The target was a DUF2794 domain-containing protein from Pseudomonadota: MSAKIIPFEQKPDNKNKRKGFAPVAYHRTELGLIMNVYGQMVSKGHWKDYAIDMLRTEAIFSVYRRASETPLYQIIKRPALRNKQGEYSVVAPGGLILKRGHDLKSVLRVFDKQRFTAH

The starting binder was a nanobody, numbered sequentially along its chain: EVQLVESGGGLVQAGGSLRLSCAASGFTFSNSPMGWYRQAPGKQRVVVASINFLGFAVYSNSVKGRFTISRDNAKNTVYLQMNSLKPEDTAVYYCAKYVGNRVSLSNGAKAYWGQGTQVTVSS

Modelled complex:
């Protein structure tokens, strides 16, 4: 049973839509920063899988320790929070916010801590 | 119907290069993450590389710096450029289209698979 890629499967003419609301997406530079962290963590054996969800109000990059249904961490972009506590956050299981802020590179540094870099 | 056809395998001496291609059809290629896996005789199929729909790639440690996955959305094709080949790279190489949005560097990925193309690296 295949999973849906919501931003690309919600509407029949997604690529030609100029009047509809686009889902929240990562900019190429944002995804580059996330993928760099992901690649380092995979090479160290900490992370296995990822998924990207582009939704109406947020974009979510989920990482998994193994082939499980529950993400280990989520890196979330919520543009509505840009002028508040910041549009980027890293979330652990149970909804625990590990870090949030306005600058994605800075928020991603939460993964520089020793518990994320151990063998 | 999802169809994946690998090509470009063959016999090569250690230190050589090969470029694998995977022609894809039956799905929207430009929004689908893709991967290359390999299976040596008597061993489990293991991930080599994955590439998401925006072209960002991740590699297994054993091939990092030697192999490059890429995609050409105009040709519905994913590639694996293999440089500095070693005898331990000898395997059947499989193209994969992941089921759903989950991309894996693990053996447990749910995917549609091609028929495979043999790569043999002699010493």
């Amino acid at each position: 049973m295949s999973a849906k890629i919501i931003p690309f499967e919600q509407k029949p003419d997604n690529k030609n839509k100029r009047k509809g609301f686009a889902p929240v997406a990562y900019h190429r530079t944002e995804l580059g920063l996330i993928m760099n962290v992901y690649g380092q963590m995979v090479s160290k054996g900490h992370w296995k899988d990822y998924a990207i969800d582009m939704l109406r109000t947020e974009a979510i990059f989920s990482v998994y320790r193994r082939a499980s249904e529950t993400p280990l961490y989520q890196i979330i972009k919520r543009p509505a929070l840009r002028n508040k506590q910041g549009e980027y956050s890293v979330v652990a299981p149970g909804g625990l916010i590990l870090k949030r802020g306005h600058d994605l590179k800075s928020v991603l540094r939460v993964f520089d801590k020793q518990r994320f870099t151990a063998h | 119907e999802v169809q994946l056809v690998e090509s470009g395998g063959g016999l090569v001496q250690a230190g050589g290069s090969l470029r694998l291609s995977c022609a894809a059809s039956g799905f929207t290629f430009s929004n689908s993450p893709m991967g290359w896996y390999r299976q040596a005789p008597g061993k489990q199929r293991v991930v080599v590389a994955s590439i998401n729909f925006l072209g960002f790639a991740v590699y297994s440690n054993s091939v990092k710096g030697r192999f490059t996955i890429s995609r050409d959305n105009a040709k519905n094709t994913v590639y694996l450029q293999m440089n500095s080949l070693k005898p331990e790279d000898t395997a059947v190489y499989y193209c994969a289209k992941y089921v759903g949005n989950r991309v894996s560097l693990s053996n447990g990925a749910k995917a549609y698979w091609g028929q495979g193309t043999q790569v043999t690296v002699s010493s």

All structures and binding effects described here were predicted by computation, not measured.

## Variant 1: L105K

The binder's L105, in CDR3, rested against the target's helical V42. L105K was predicted to make a far looser binder than the starting template. No reliable binding pose emerged, perhaps because a charged lysine suited this nonpolar contact poorly.

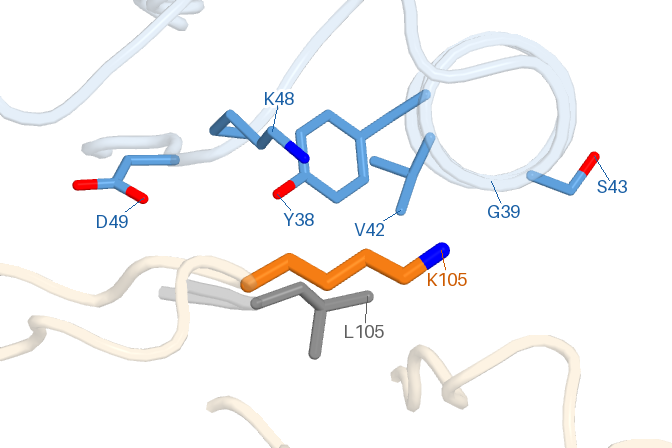
L105K overlaid on the template's pose, with the old side chain gray, the new one orange, and target residues including V42 and K48 blue. These views use one predicted model apiece and draw its polar contacts as dashes; the text follows the consensus of the predictions, so the two can differ.

## Variant 2: F56Y

F56, in the binder's CDR2, lay across the target's helical R28, L31, G32 and M35. In the F56Y variant, predicted recognition was poorer. Tyrosine hydrogen-bonded to the target's R28 backbone but lost touch with G32, while the binder's L54 lost its backbone bond to R28. Accommodating the hydroxyl apparently cost more than it returned.

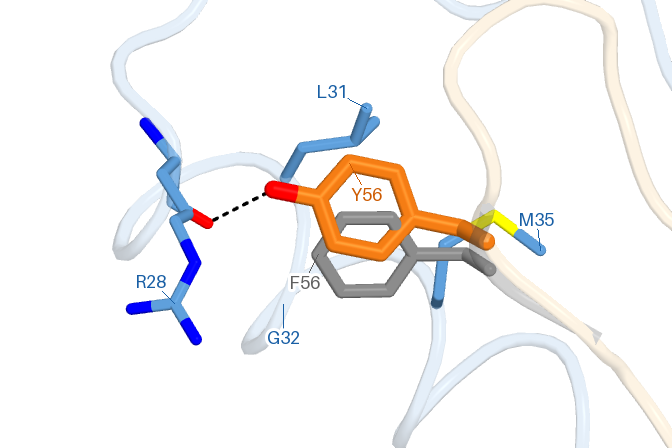
F56Y beside the target's R28, L31, G32 and M35.

## Variant 3: F53Y/S104N

The binder's F53 (CDR2) touched the target's M54, and its S104 (CDR3) hydrogen-bonded to the target's D49. With F53Y/S104N, engagement was expected to be enhanced, and this variant became the template. In a shifted pose, tyrosine reached the target's L31 and I52 as well as M54, while asparagine lay against D49 without the hydrogen bond. Broader nonpolar contact may have helped, but neither swap was tried alone.

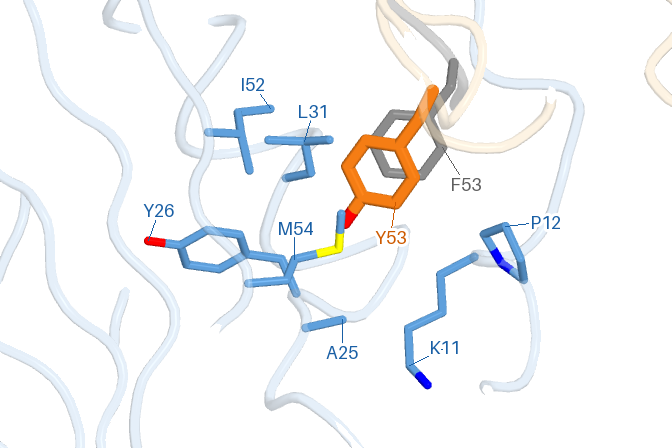
F53Y near the target's L31, I52 and M54.

## Variant 4: N52D/G55E

In the binder's CDR2, N52 leaned on the target's Y50 and I52, whereas the binder's G55 had no lasting partner. N52D/G55E gave a looser predicted binder than the template. The pose moved, leaving aspartate grazing the target's L31, M35, Y50 and I52, and glutamate only brushing its R28. The new charges probably found too little compensation for shedding water.

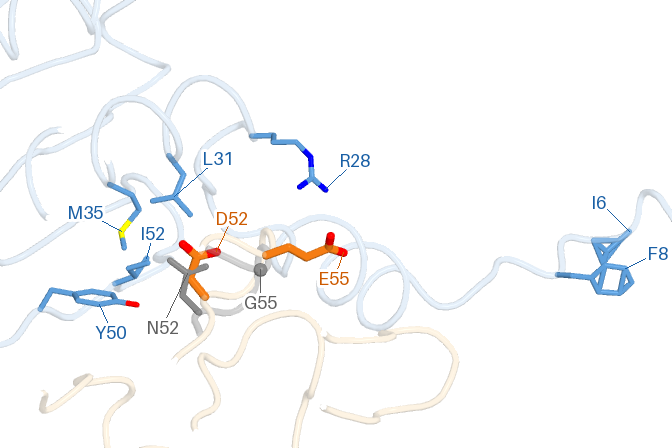
N52D/G55E with the target's R28, L31, M35, Y50 and I52.

## Variant 5: L54F

The binder's L54, in CDR2, touched the target's L31 and bonded through its backbone to the target's R28. In the L54F variant, modelled recognition was much poorer. Phenylalanine met the target's I6, R28 and L31, but the pose shifted and the hydrogen bond disappeared. The ring was probably too bulky to preserve the loop's placement.

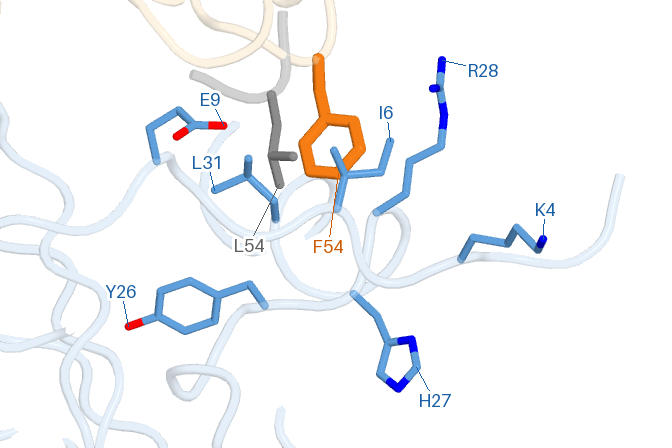
L54F among the target's I6, R28 and L31.

## Variant 6: N52F/V103R

The binder's N52 adjoined the target's Y50 and I52; its V103, in CDR3, contacted Y50 and paired with it backbone to backbone. With N52F/V103R, computed engagement was severely impaired. The binder could not be placed with confidence. Added bulk or charge may have upset the pairing along the target's strand, and either swap could have been responsible.

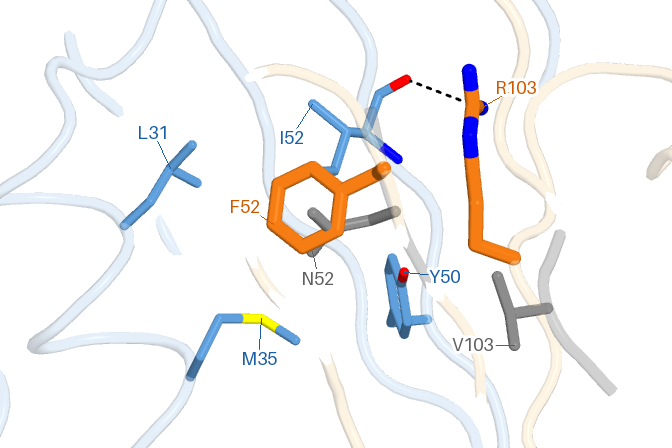
N52F/V103R with the target's L31, M35, Y50 and I52.

## Variant 7: Y53S/N104E

The binder's Y53 covered the target's L31, I52 and M54, and its N104 touched the target's D49. Y53S/N104E was predicted to loosen binding greatly. In the altered pose, serine kept no regular contact, and glutamate brought its negative charge against D49. Lost aromatic packing and charge repulsion were both plausible causes.

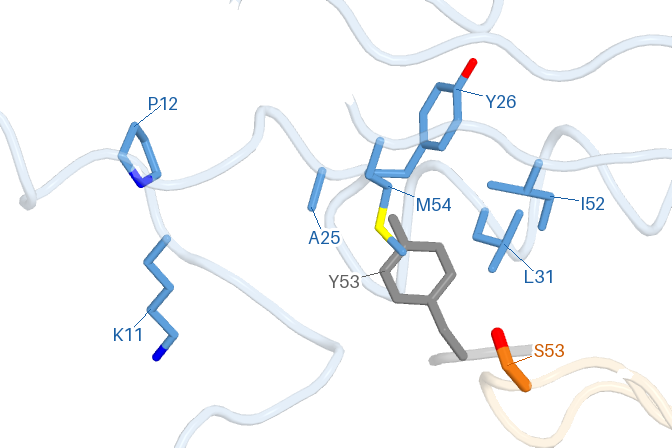
Y53S near the target's L31, I52 and M54.

## Variant 8: Y53R/F56E

Between them, the binder's Y53 and F56 spanned the target's helix around L31 and M35 and its strand at I52 and M54. In the Y53R/F56E variant, predicted recognition was far poorer. No dependable complex resulted. Charged side chains were presumably poor substitutes for rings on this largely hydrophobic surface.

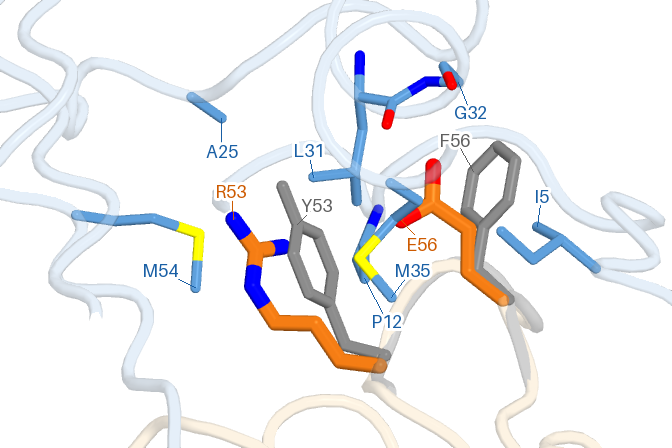
Y53R/F56E overlaid on the template's pose, near the target's L31, M35 and M54.

## Variant 9: F56W

The binder's F56 fitted against the target's R28, L31, G32 and M35. On taking F56W, the binder was expected to engage much less well. Tryptophan retained only L31 and G32, and as the pose changed, the binder's N52 and V58 lost their packing against the target's Y50 and Y38, respectively. Together with F56Y, this suggested that the space over the helix glycine suited a plain phenyl ring.

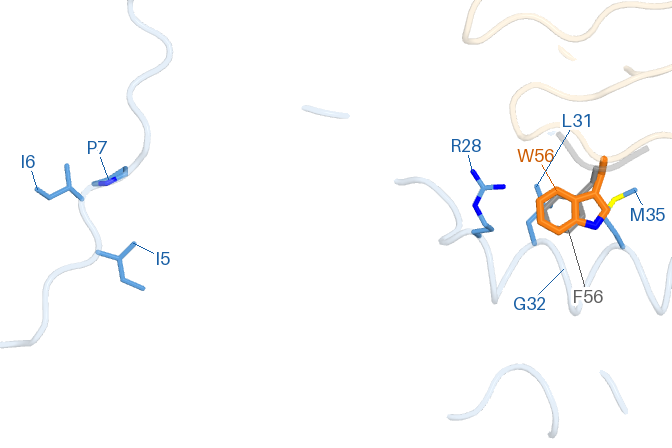
F56W beside the target's R28, L31, G32 and M35.

## Variant 10: V103W

The binder's V103 held the target's Y50 through both packing and backbone pairing. V103W made a far looser predicted binder than the template. No trustworthy pose was found. Compact, beta-branched valine favors an extended backbone, and the large indole may have crowded the pairing.

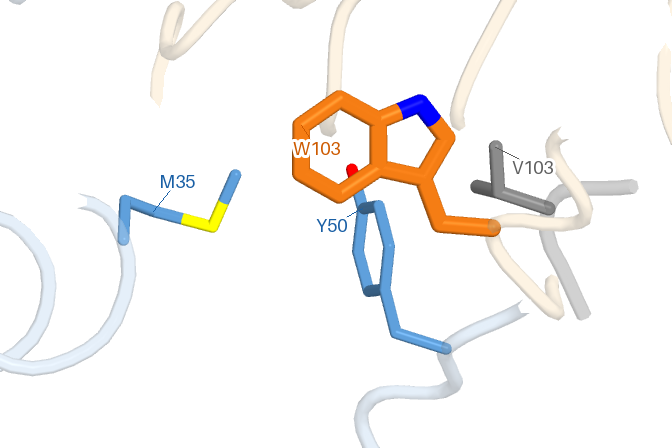
V103W overlaid on the template's pose, with the target's M35 and Y50.

## Variant 11: N52D

The binder's N52 set a neutral amide against the target's Y50 and I52. With N52D alone, computed recognition was much poorer. Aspartate hydrogen-bonded to Y50 in a shifted pose but lost the packing, suggesting that charge was costly here. The contacts did not explain why N52D/G55E had suffered less.

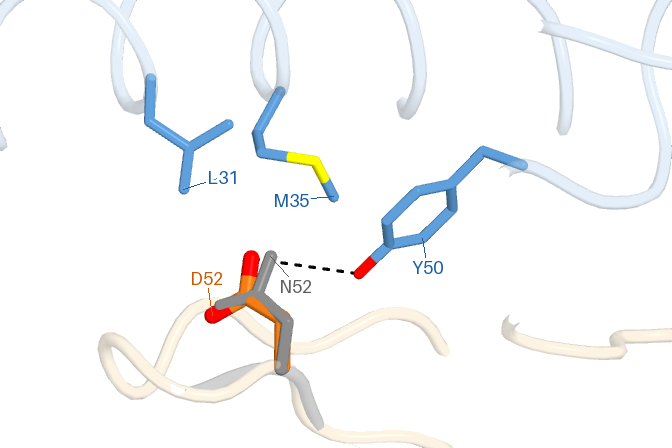
N52D with the target's L31, M35 and Y50, the template overlaid on the new pose.

## Variant 12: N101F/R102I

In CDR3, the binder's N101 hydrogen-bonded to the target's D53 and I52 backbone. The binder's R102 lay against the target's D49 and Y64, forming a salt bridge with D49 and hydrogen bonds to the R66 and S68 backbones. With N101F/R102I, predicted engagement was greatly impaired. The pose changed: phenylalanine skimmed the target's Y50, A51 and I52, and isoleucine met its A67. The binder's S106 gained hydrogen bonds to the target's D49, apparently too little to replace the lost polar network.

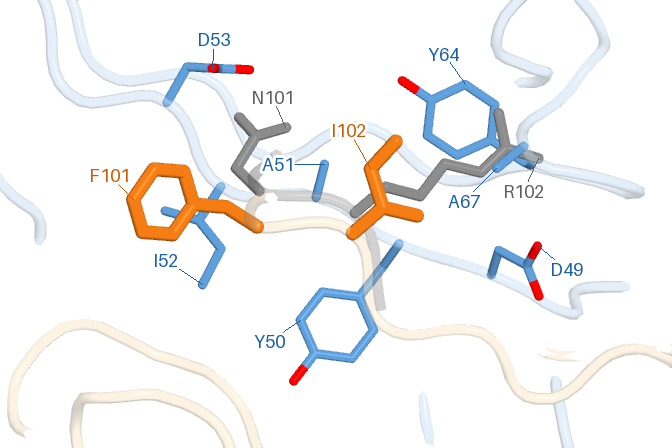
N101F/R102I with the target's D49, I52, D53, Y64 and A67.

## Variant 13: Y59H/N101W

The binder's Y59, in CDR2, had no consistent contact, while its N101 bonded to the target's I52 and D53. Y59H/N101W was expected to yield a much looser binder. Histidine likewise found no partner, and tryptophan traded the hydrogen bonds for contact with the target's F8. The binder shifted, and its R102 stopped packing against the target's D49. Losing the amide seemed the likelier cause, though it was not isolated.

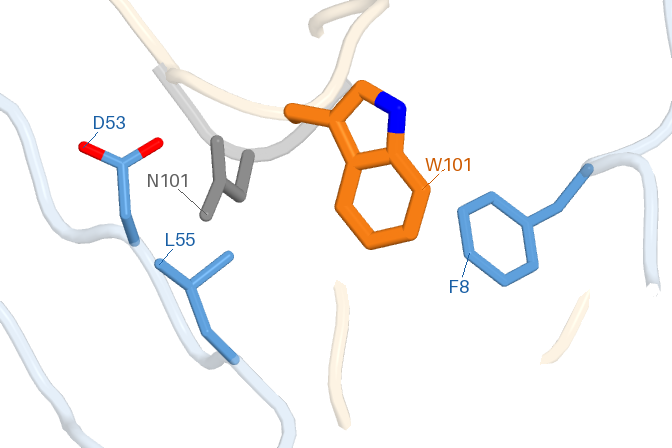
N101W with the target's F8, D53 and L55, the template overlaid on the new pose.

## Variant 14: N52M

The binder's N52 sat against the target's Y50 and I52. In the N52M variant, modelled recognition was poorer. Methionine kept those neighbors and added the target's L31 and M35, while the binder's L54 settled against the target's R28. The pose also moved, so the longer side chain may have won its contacts at the expense of overall fit.

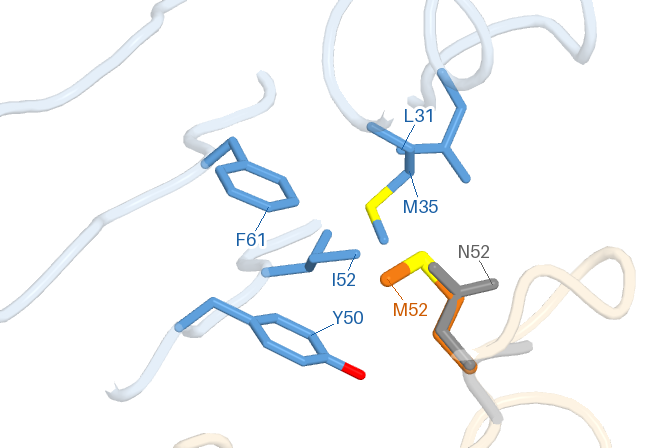
N52M among the target's L31, M35, Y50 and I52.

## Variant 15: N104Y

The binder's N104 rested on the target's D49. With N104Y, predicted engagement was enhanced, and the swap joined Y53 in the template. Tyrosine still lay against D49, and in the adjusted pose the binder's S106 bonded to that aspartate through backbone and side chain. The ring may have seated CDR3 more favorably, although the same bonds had not rescued N101F/R102I.

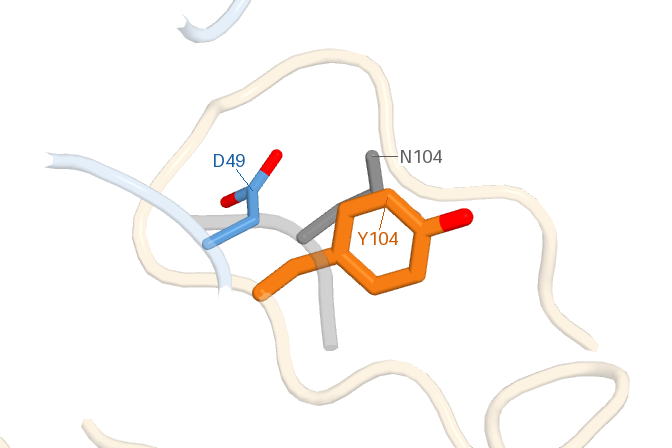
N104Y beside the target's D49.

## Variant 16: F56Q/N101I

The binder's F56 covered the target's helix around G32, and its N101 bonded to the target's I52 and D53. F56Q/N101I was predicted to make a far looser binder than the new template. No convincing pose remained. Either swap plausibly mismatched its site, one putting an amide on a nonpolar patch and the other removing side-chain hydrogen bonds.

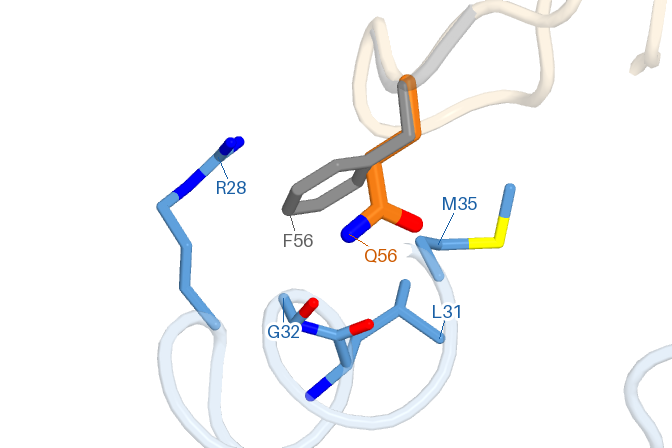
F56Q overlaid on the template's pose, with the target's R28, L31, G32 and M35.

## The resulting design

The best design carried F53Y/S104Y and was predicted to bind far better than the starting nanobody, with a confidently modelled interface: EVQLVESGGGLVQAGGSLRLSCAASGFTFSNSPMGWYRQAPGKQRVVVASINYLGFAVYSNSVKGRFTISRDNAKNTVYLQMNSLKPEDTAVYYCAKYVGNRVYLSNGAKAYWGQGTQVTVSS

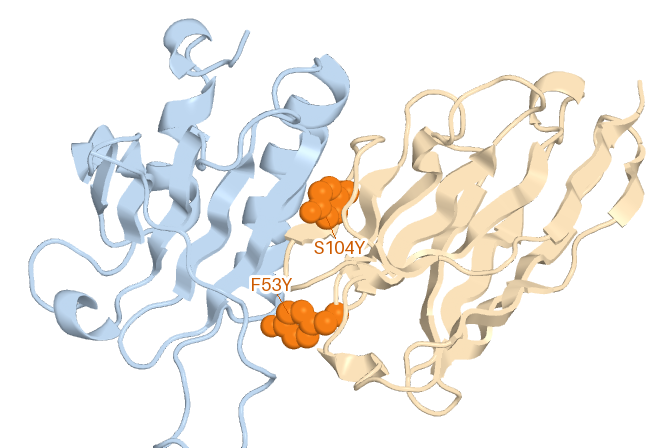
The final complex, with the target pale blue, the binder pale orange and the F53Y/S104Y side chains as orange spheres.

In the binder's CDR2, the predictions favored closely fitted hydrophobic contacts: phenylalanine at 56 over the target's G32, leucine at 54 against the target's L31, and an aromatic ring at 53 on the target's M54. Small, neutral asparagine fared best at 52.

In CDR3, they favored N101 for bonding to the target's I52 and D53, R102 beside the target's D49 and Y64, compact V103 paired with the target's Y50, and nonpolar L105 on the target's V42. The binder's Y104 and S106 completed the contact around the target's D49.

The predictions disfavored charge on the nonpolar patches, extra bulk at binder positions 52, 54, 56 and 103, and combinations that stripped CDR3 of polar contacts or placed an acid beside the target's D49. Added contacts alone were no assurance of better predicted binding.